# Nanobody mutants against a Mycobacteroides PE domain-containing protein

The target is a PE domain-containing protein from Mycobacteroides.

Target sequence: MSWRNTASAEAQEALDTLLSTSIDLAVQNLQKSDSFIPFAVTVNAGQEHSLLSGAGEDAKQTIATLERELASQKDDLAAYALAYDTYVAALGSDAIEVRLQHREGAAMTVHAPYSKRGSIVEVGDLIAQSTTRTIW

Starting nanobody, the first parent (numbered sequentially): QVQLVESGGGMVQPGGSLRLSCAASGFTISDLAMSWVRRAPGKGPEWVSVINAIFGLTSYADSVEGRFTISRDNAKNTLYLQMNSLKPEDTALYYCARVAYPFGRRSRYWGQGTQVTVSS

Here is the predicted structure of the unmutated complex.
Amino acid sequence: MSWRNTASAEAQEALDTLLSTSIDLAVQNLQKSDSFIPFAVTVNAGQEHSLLSGAGEDAKQTIATLERELASQKDDLAAYALAYDTYVAALGSDAIEVRLQHREGAAMTVHAPYSKRGSIVEVGDLIAQSTTRTIW
Amino acid sequence: QVQLVESGGGMVQPGGSLRLSCAASGFTISDLAMSWVRRAPGKGPEWVSVINAIFGLTSYADSVEGRFTISRDNAKNTLYLQMNSLKPEDTALYYCARVAYPFGRRSRYWGQGTQVTVSS
């Protein structure tokens, strides 16, 4: 949790909220389907949250479109989370990947390993890594 | 201290209705996703419904969609599950639950559960 040692209390709270919201939305979709379409959750300078829903069948293209939309809003955003389904070979597990960035400089990738049995989705311990900043 | 206390369970005939309540303390229920999970006799846990914190988006297991409605009353810090058209297969111990990820760590809380029994 290296970013938690250097980020302001406000930035940590914003990122915690975005992370929790993103994992919850991903789980909500995984309860009804074997995967979920990429999405982003944002918070602006006024502390208003928005959901950017992906569309289409190509996850890679959907992620790229979401990244362009986030970049177009960079002057208005305080932070964002970009969430999508992935597989982490080192863990041998599917995972929800959440890319988090705060305007102050914190940038993290979080993996939430999960398993699904019918509608039961179990999320394991989160794995967080610092990552390069993308839109700021 | 986080607490979740379920109530409103009971015995009801098929086709009947019940409203479950989950009184929360130690946190604000509108800040986190809240869910209902049930455990039928001899079975493992089954997710029933969820309401998303910030956006209020709801979702339901296929087995209850159209019959159950999750809602919350933020002034009372209370989560609800309205259960209509109840069937014998809805018989279970119903729990409310929250999951949060403070500091990138999973935090999960469950209440004690409230029993729903549907039989003729």

All structures and binding effects described here are computer predictions, not laboratory measurements.

## 1. What do Ile54Thr and Gly104Val do to the nanobody?

Result: Predicted binding is reduced, so the parent stays. In the parent's CDR2 loop, Ile54 rests against target His49, while Gly104 in CDR3 only grazes the target. Threonine may offer too little nonpolar surface, or valine may crowd CDR3, but the mutant cannot be placed reliably enough to tell.

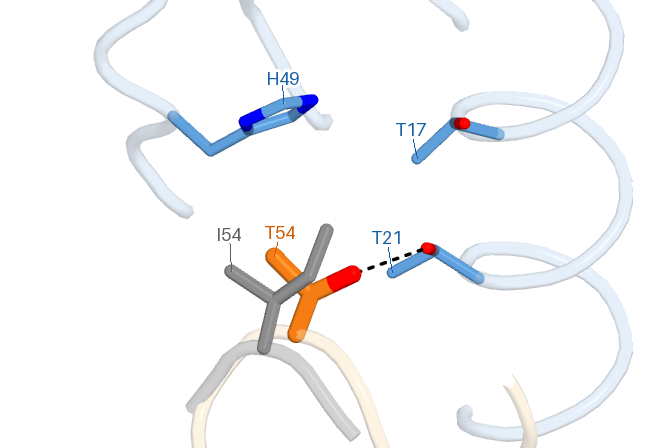
Ile54Thr with target Thr17, Thr21 and His49, showing the old side chain in gray, the new in orange and target residues in blue. Dashes in these pictures mark polar contacts in a single prediction; some don't hold up in repeat predictions, and the text doesn't count them.

## 2. How does Ile54Glu fare with Ser59Asn?

Result: This mutant is predicted to bind far worse and is dropped. The parent's Ile54 and Ser59, both in CDR2, touch target His49 and Gln28, respectively. The mutant's binding geometry is uncertain, but placing a charge at a nonpolar contact is one plausible cost.

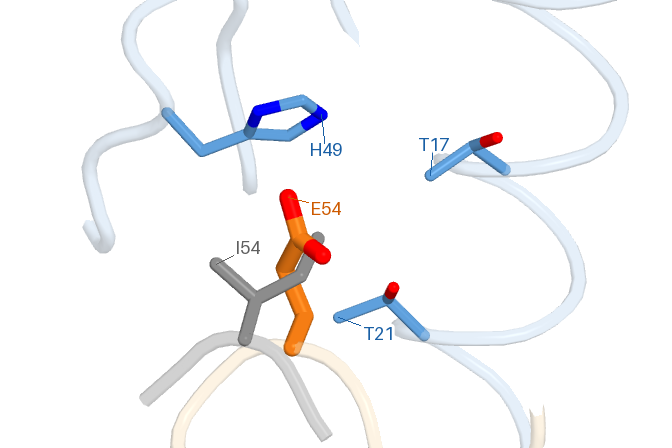
Ile54Glu beside target Thr17, Thr21 and His49.

## 3. What follows from Asn52Val and Ser59Pro?

Result: The pair is computed to be strongly unfavorable, and the parent stands. Its Asn52 and Ser59 lie against Leu25 and Gln28 on a target helix. No dependable complex emerges for the mutant. Proline restricts the backbone and could distort CDR2, though valine may also contribute.

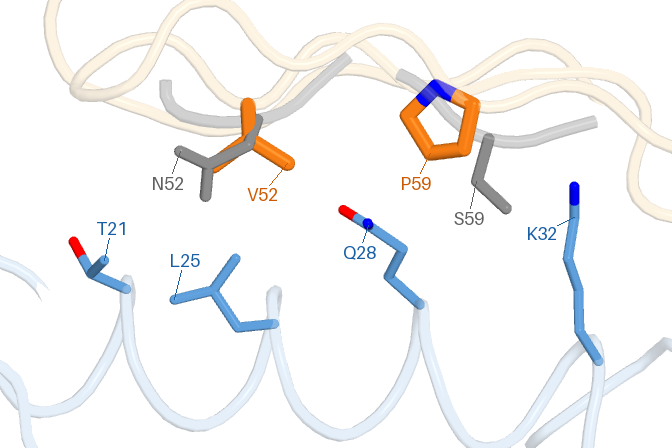
Asn52Val and Ser59Pro with target Thr21, Leu25, Gln28 and Lys32.

## 4. What is the effect of Ala33Glu with Arg105Leu?

Result: The edits are expected to reduce affinity sharply, and neither is kept. The parent's Ala33, in CDR1, sits against target Asp24, whereas Arg105 in CDR3 just brushes target Leu126. A glutamate beside that aspartate would probably be repelled, although the mutant's contacts are unresolved.

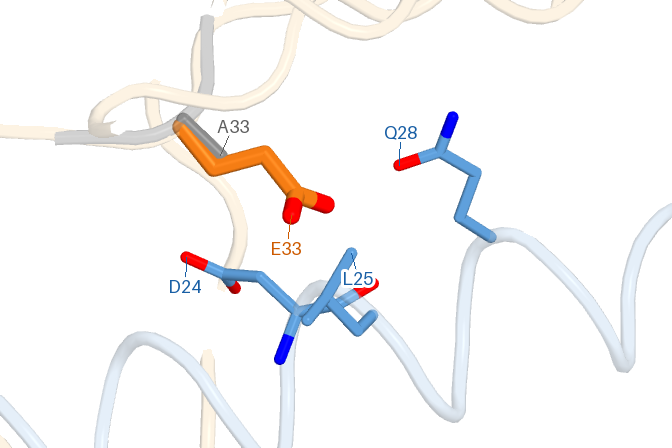
Ala33Glu laid onto the parent's pose, with target Asp24, Leu25 and Gln28.

## 5. How do Val99Gly and Arg106Gly affect binding?

Result: They are predicted to impair binding severely, so the parent remains. Its Val99 hardly reaches target Asp24, but Arg106 leans on target Val123 and hydrogen-bonds to that residue's backbone. The mutant has no trustworthy placement; two extra glycines may make CDR3 too flexible.

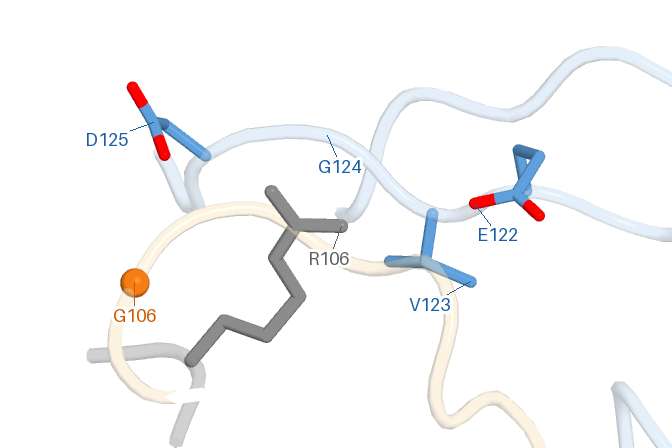
Arg106Gly overlaid on the parent's pose, with target Glu122, Val123, Gly124 and Asp125.

## 6. What happens with Asn52Leu and Val99Arg?

Result: The mutant is predicted to bind worse and is set aside. The parent's Asn52 contacts target Leu25, and Val99 skims target Asp24. Leucine beside leucine and arginine beside aspartate both look chemically reasonable, but without a reliable model of the complex, the contacts do not explain the loss.

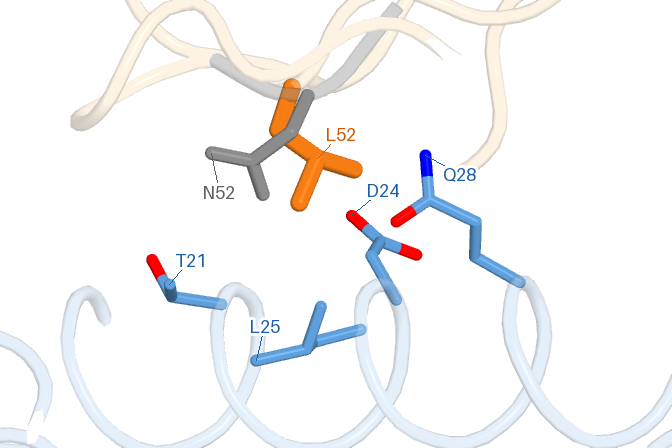
Asn52Leu near target Thr21, Asp24, Leu25 and Gln28.

## 7. What comes of Val50Ser with Ile54Leu?

Result: Predicted binding is greatly improved, and this mutant becomes the parent. Its Leu54 keeps the contact with target His49 and adds target Thr21, suggesting that leucine's shape fits better here. Where Val50 pressed against target Gln28, the smaller, polar Ser50 only lightly meets Gln28 and Gln31. Framework Pro45 also gains contact with target Ile120. The gain cannot be assigned to either edit alone.

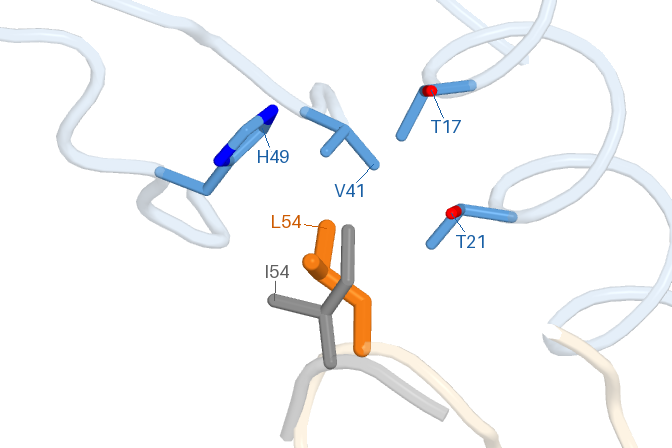
Ile54Leu with target Thr17, Thr21, Val41 and His49.

## 8. How does Asn52Leu do alongside Arg106Met?

Result: The pair is expected to enhance affinity substantially, and both edits carry forward. The binder's Asn52 touched target Leu25; Leu52 spans Asp24, Leu25 and Gln28, plausibly covering the helix with more nonpolar surface. Met106 exchanges arginine's contacts with target Val123 for a hydrogen bond from its own backbone to target Asp125.

Elsewhere in the binder, Ser50 now hydrogen-bonds to target Gln28 and Gly104 pairs backbone to backbone with target Leu126, while Phe55 loses target Leu25. Asn52Leu also appears in mutant 6, so the accompanying edit or the parent evidently matters.

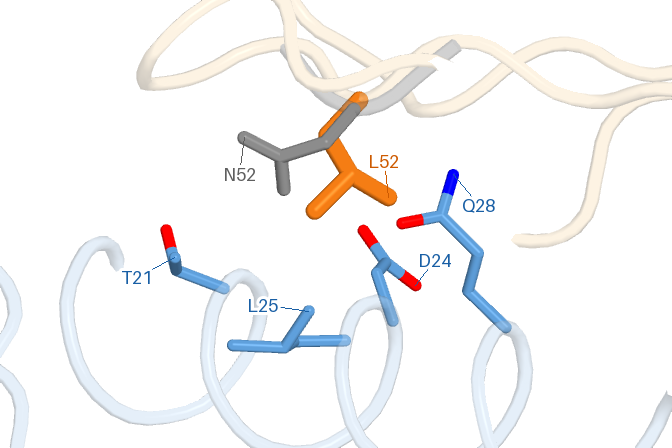
Asn52Leu among target Thr21, Asp24, Leu25 and Gln28.

## 9. What do Ser50Val and Ala100Ser change?

Result: Predicted binding is much reduced, and the parent is retained. Its Ser50 hydrogen-bonds to target Gln28 through both side chain and backbone, while Ala100 in CDR3 makes no lasting target contact. Valine lacks serine's hydroxyl, a likely cost, though the mutant's position on the target is uncertain.

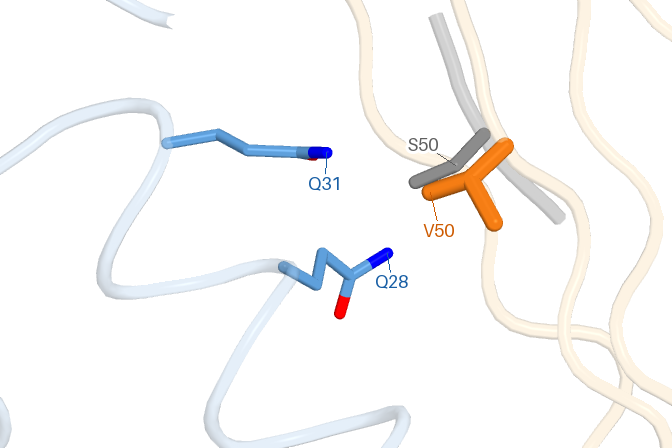
Ser50Val beside target Gln28 and Gln31.

## 10. How does a mutant with Ala33Tyr and Ser59Glu compare?

Result: It is predicted to bind far worse than the parent, which stays. The binder's small Ala33 and Ser59 sit against target Asp24 and Gln28, respectively. Larger replacements may not fit so close to the helix, but there is no reliable complex to confirm this.

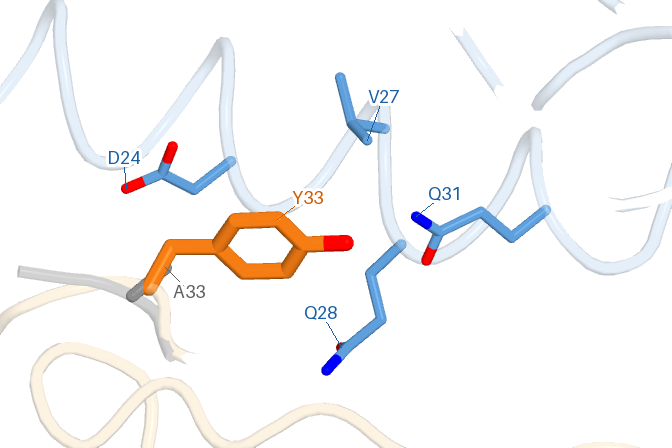
Ala33Tyr laid onto the parent's pose, with target Asp24, Val27, Gln28 and Gln31.

## 11. What about Ser50Val with Val99Glu?

Result: This combination is computed to be highly unfavorable and is discarded. The binder's Val50 still touches target Gln28 but loses serine's hydrogen bonds to it. Binder position 99 has no persistent target contact before or after. Together with mutants 7 and 9, this points toward serine at 50, although glutamate could impose its own penalty.

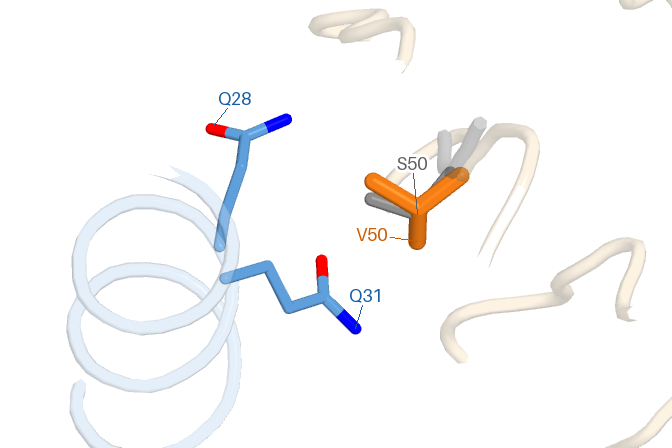
Ser50Val with target Gln28 and Gln31.

## 12. Where do Leu52Thr and Gly104Tyr lead?

Result: They are expected to reduce affinity markedly, leaving the parent in place. Threonine may not cover target Asp24, Leu25 and Gln28 as the binder's Leu52 does. A bulky tyrosine could also disrupt Gly104's backbone pairing with target Leu126. Both explanations are tentative, since the mutant's binding mode is unresolved.

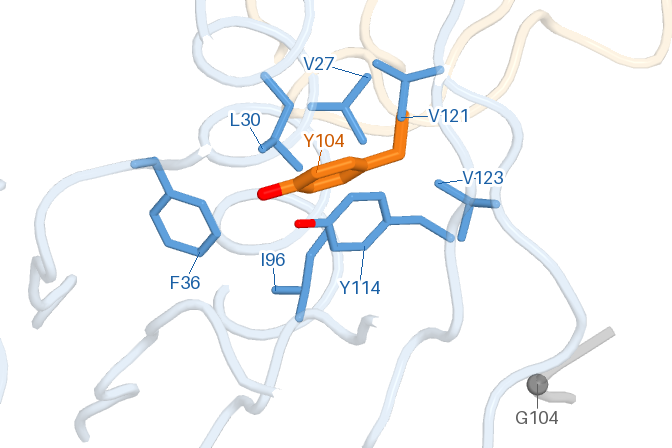
Gly104Tyr overlaid on the parent's pose, with target residues including Val27, Phe36, Tyr114 and Val123.

## 13. What results from Ala33Tyr and Tyr101Phe?

Result: The edits are predicted to impair binding greatly and are not adopted. In CDR3, Phe101 preserves tyrosine's contacts with target Ile23, Val123 and Leu126. The binder's Tyr33 keeps target Asp24, adds Val27 and Gln28, and hydrogen-bonds to Gln31. However, target Gln28 loses its contact with binder Leu52 and its bond to the Ser50 backbone. The large ring at 33 may therefore displace more useful interactions than it adds.

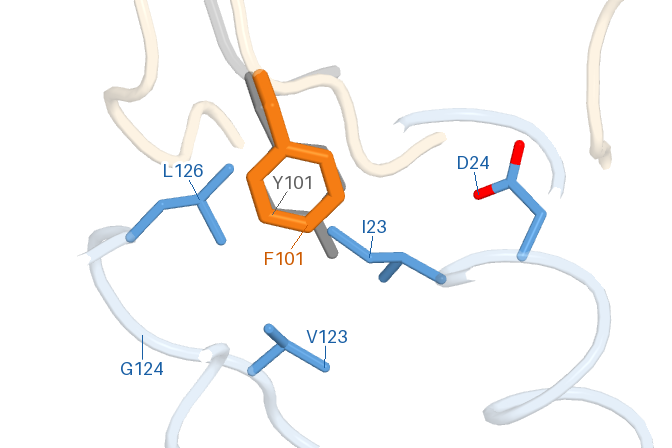
Tyr101Phe with target Ile23, Asp24, Val123, Gly124 and Leu126.

## 14. What do Leu57Ile and Met106Val do together?

Result: This mutant is predicted to bind better and becomes the parent. Ile57 in CDR2 and Val106 in CDR3 retain their predecessors' backbone hydrogen bonds to target Gln28 and Asp125, respectively. Val106 also settles against target Gly124, and binder Arg108 gains a hydrogen bond to the backbone of target Val123. Both new residues are beta-branched and may steady an extended backbone, though their contributions cannot be separated.

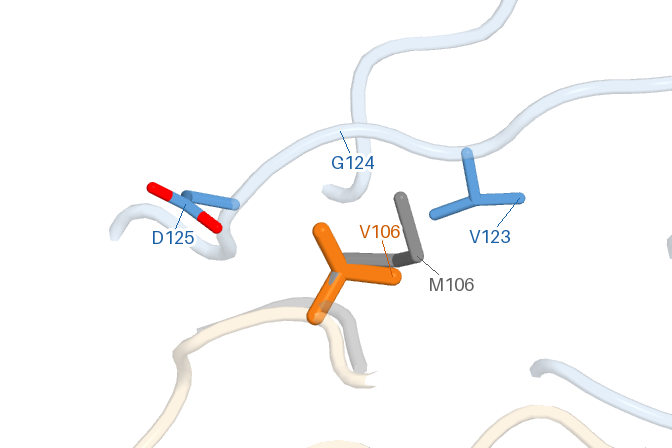
Met106Val beside target Val123, Gly124 and Asp125.

## 15. How do Ile57Thr and Arg105Tyr fare?

Result: Predicted binding is sharply reduced, so the parent is kept. Its Ile57 bonds to target Gln28 through the backbone, which threonine could also do, and Arg105 only grazes target Asp125. These contacts do not explain the loss, and the mutant yields no dependable complex.

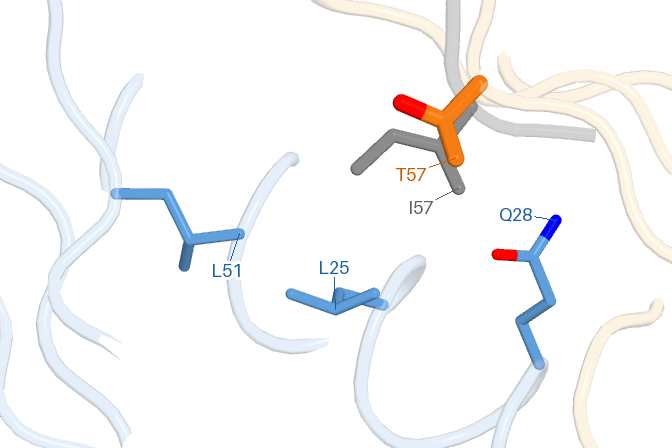
Ile57Thr laid onto the parent's pose, with target Leu25, Gln28 and Leu51.

## Which design ranks highest?

Mutant 14 is the best overall, with a confidently modelled interface and far better predicted binding than the start. It carries Val50Ser, Asn52Leu, Ile54Leu, Leu57Ile and Arg106Val.

Final sequence: QVQLVESGGGMVQPGGSLRLSCAASGFTISDLAMSWVRRAPGKGPEWVSSILALFGITSYADSVEGRFTISRDNAKNTLYLQMNSLKPEDTALYYCARVAYPFGRVSRYWGQGTQVTVSS

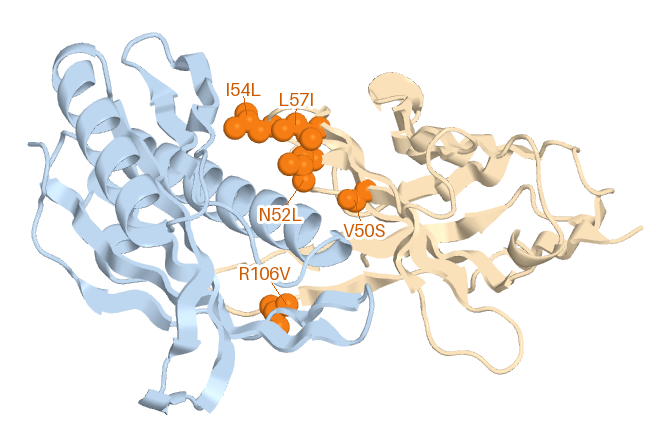
The final complex, with the target pale blue, the binder pale orange and side chains that differ from the start as orange spheres.

## What does this target want from a binder?

Along the target helix bearing Thr21, Asp24, Leu25 and Gln28, the predictions favor small binder residues next to nonpolar ones. Ala33 and Ser59 fit closely, Ser50 and the Ile57 backbone hydrogen-bond to target Gln28, and Leu52 and Leu54 supply packing. The binder's aromatic Phe55 reaches target Val41, His49 and Leu51. In the framework, Trp47 meets target Gln31, and Asp62 and Glu65 form salt bridges with target Lys32. No mutant tests Phe55 or these framework residues.

Along target residues 123 to 126, the predictions favor a CDR3 with an aromatic ring at 101, glycine at 104 for backbone pairing, a nonpolar residue such as valine at 106, and Arg108 as a hydrogen-bond donor.

They disfavor mutants with bulky or acidic residues at binder position 33, polar residues at 54, a return to valine at 50, or the tested replacements of Ser59, Val99, Gly104 and Arg105. Because every mutant combines two edits, each of these preferences remains an inference.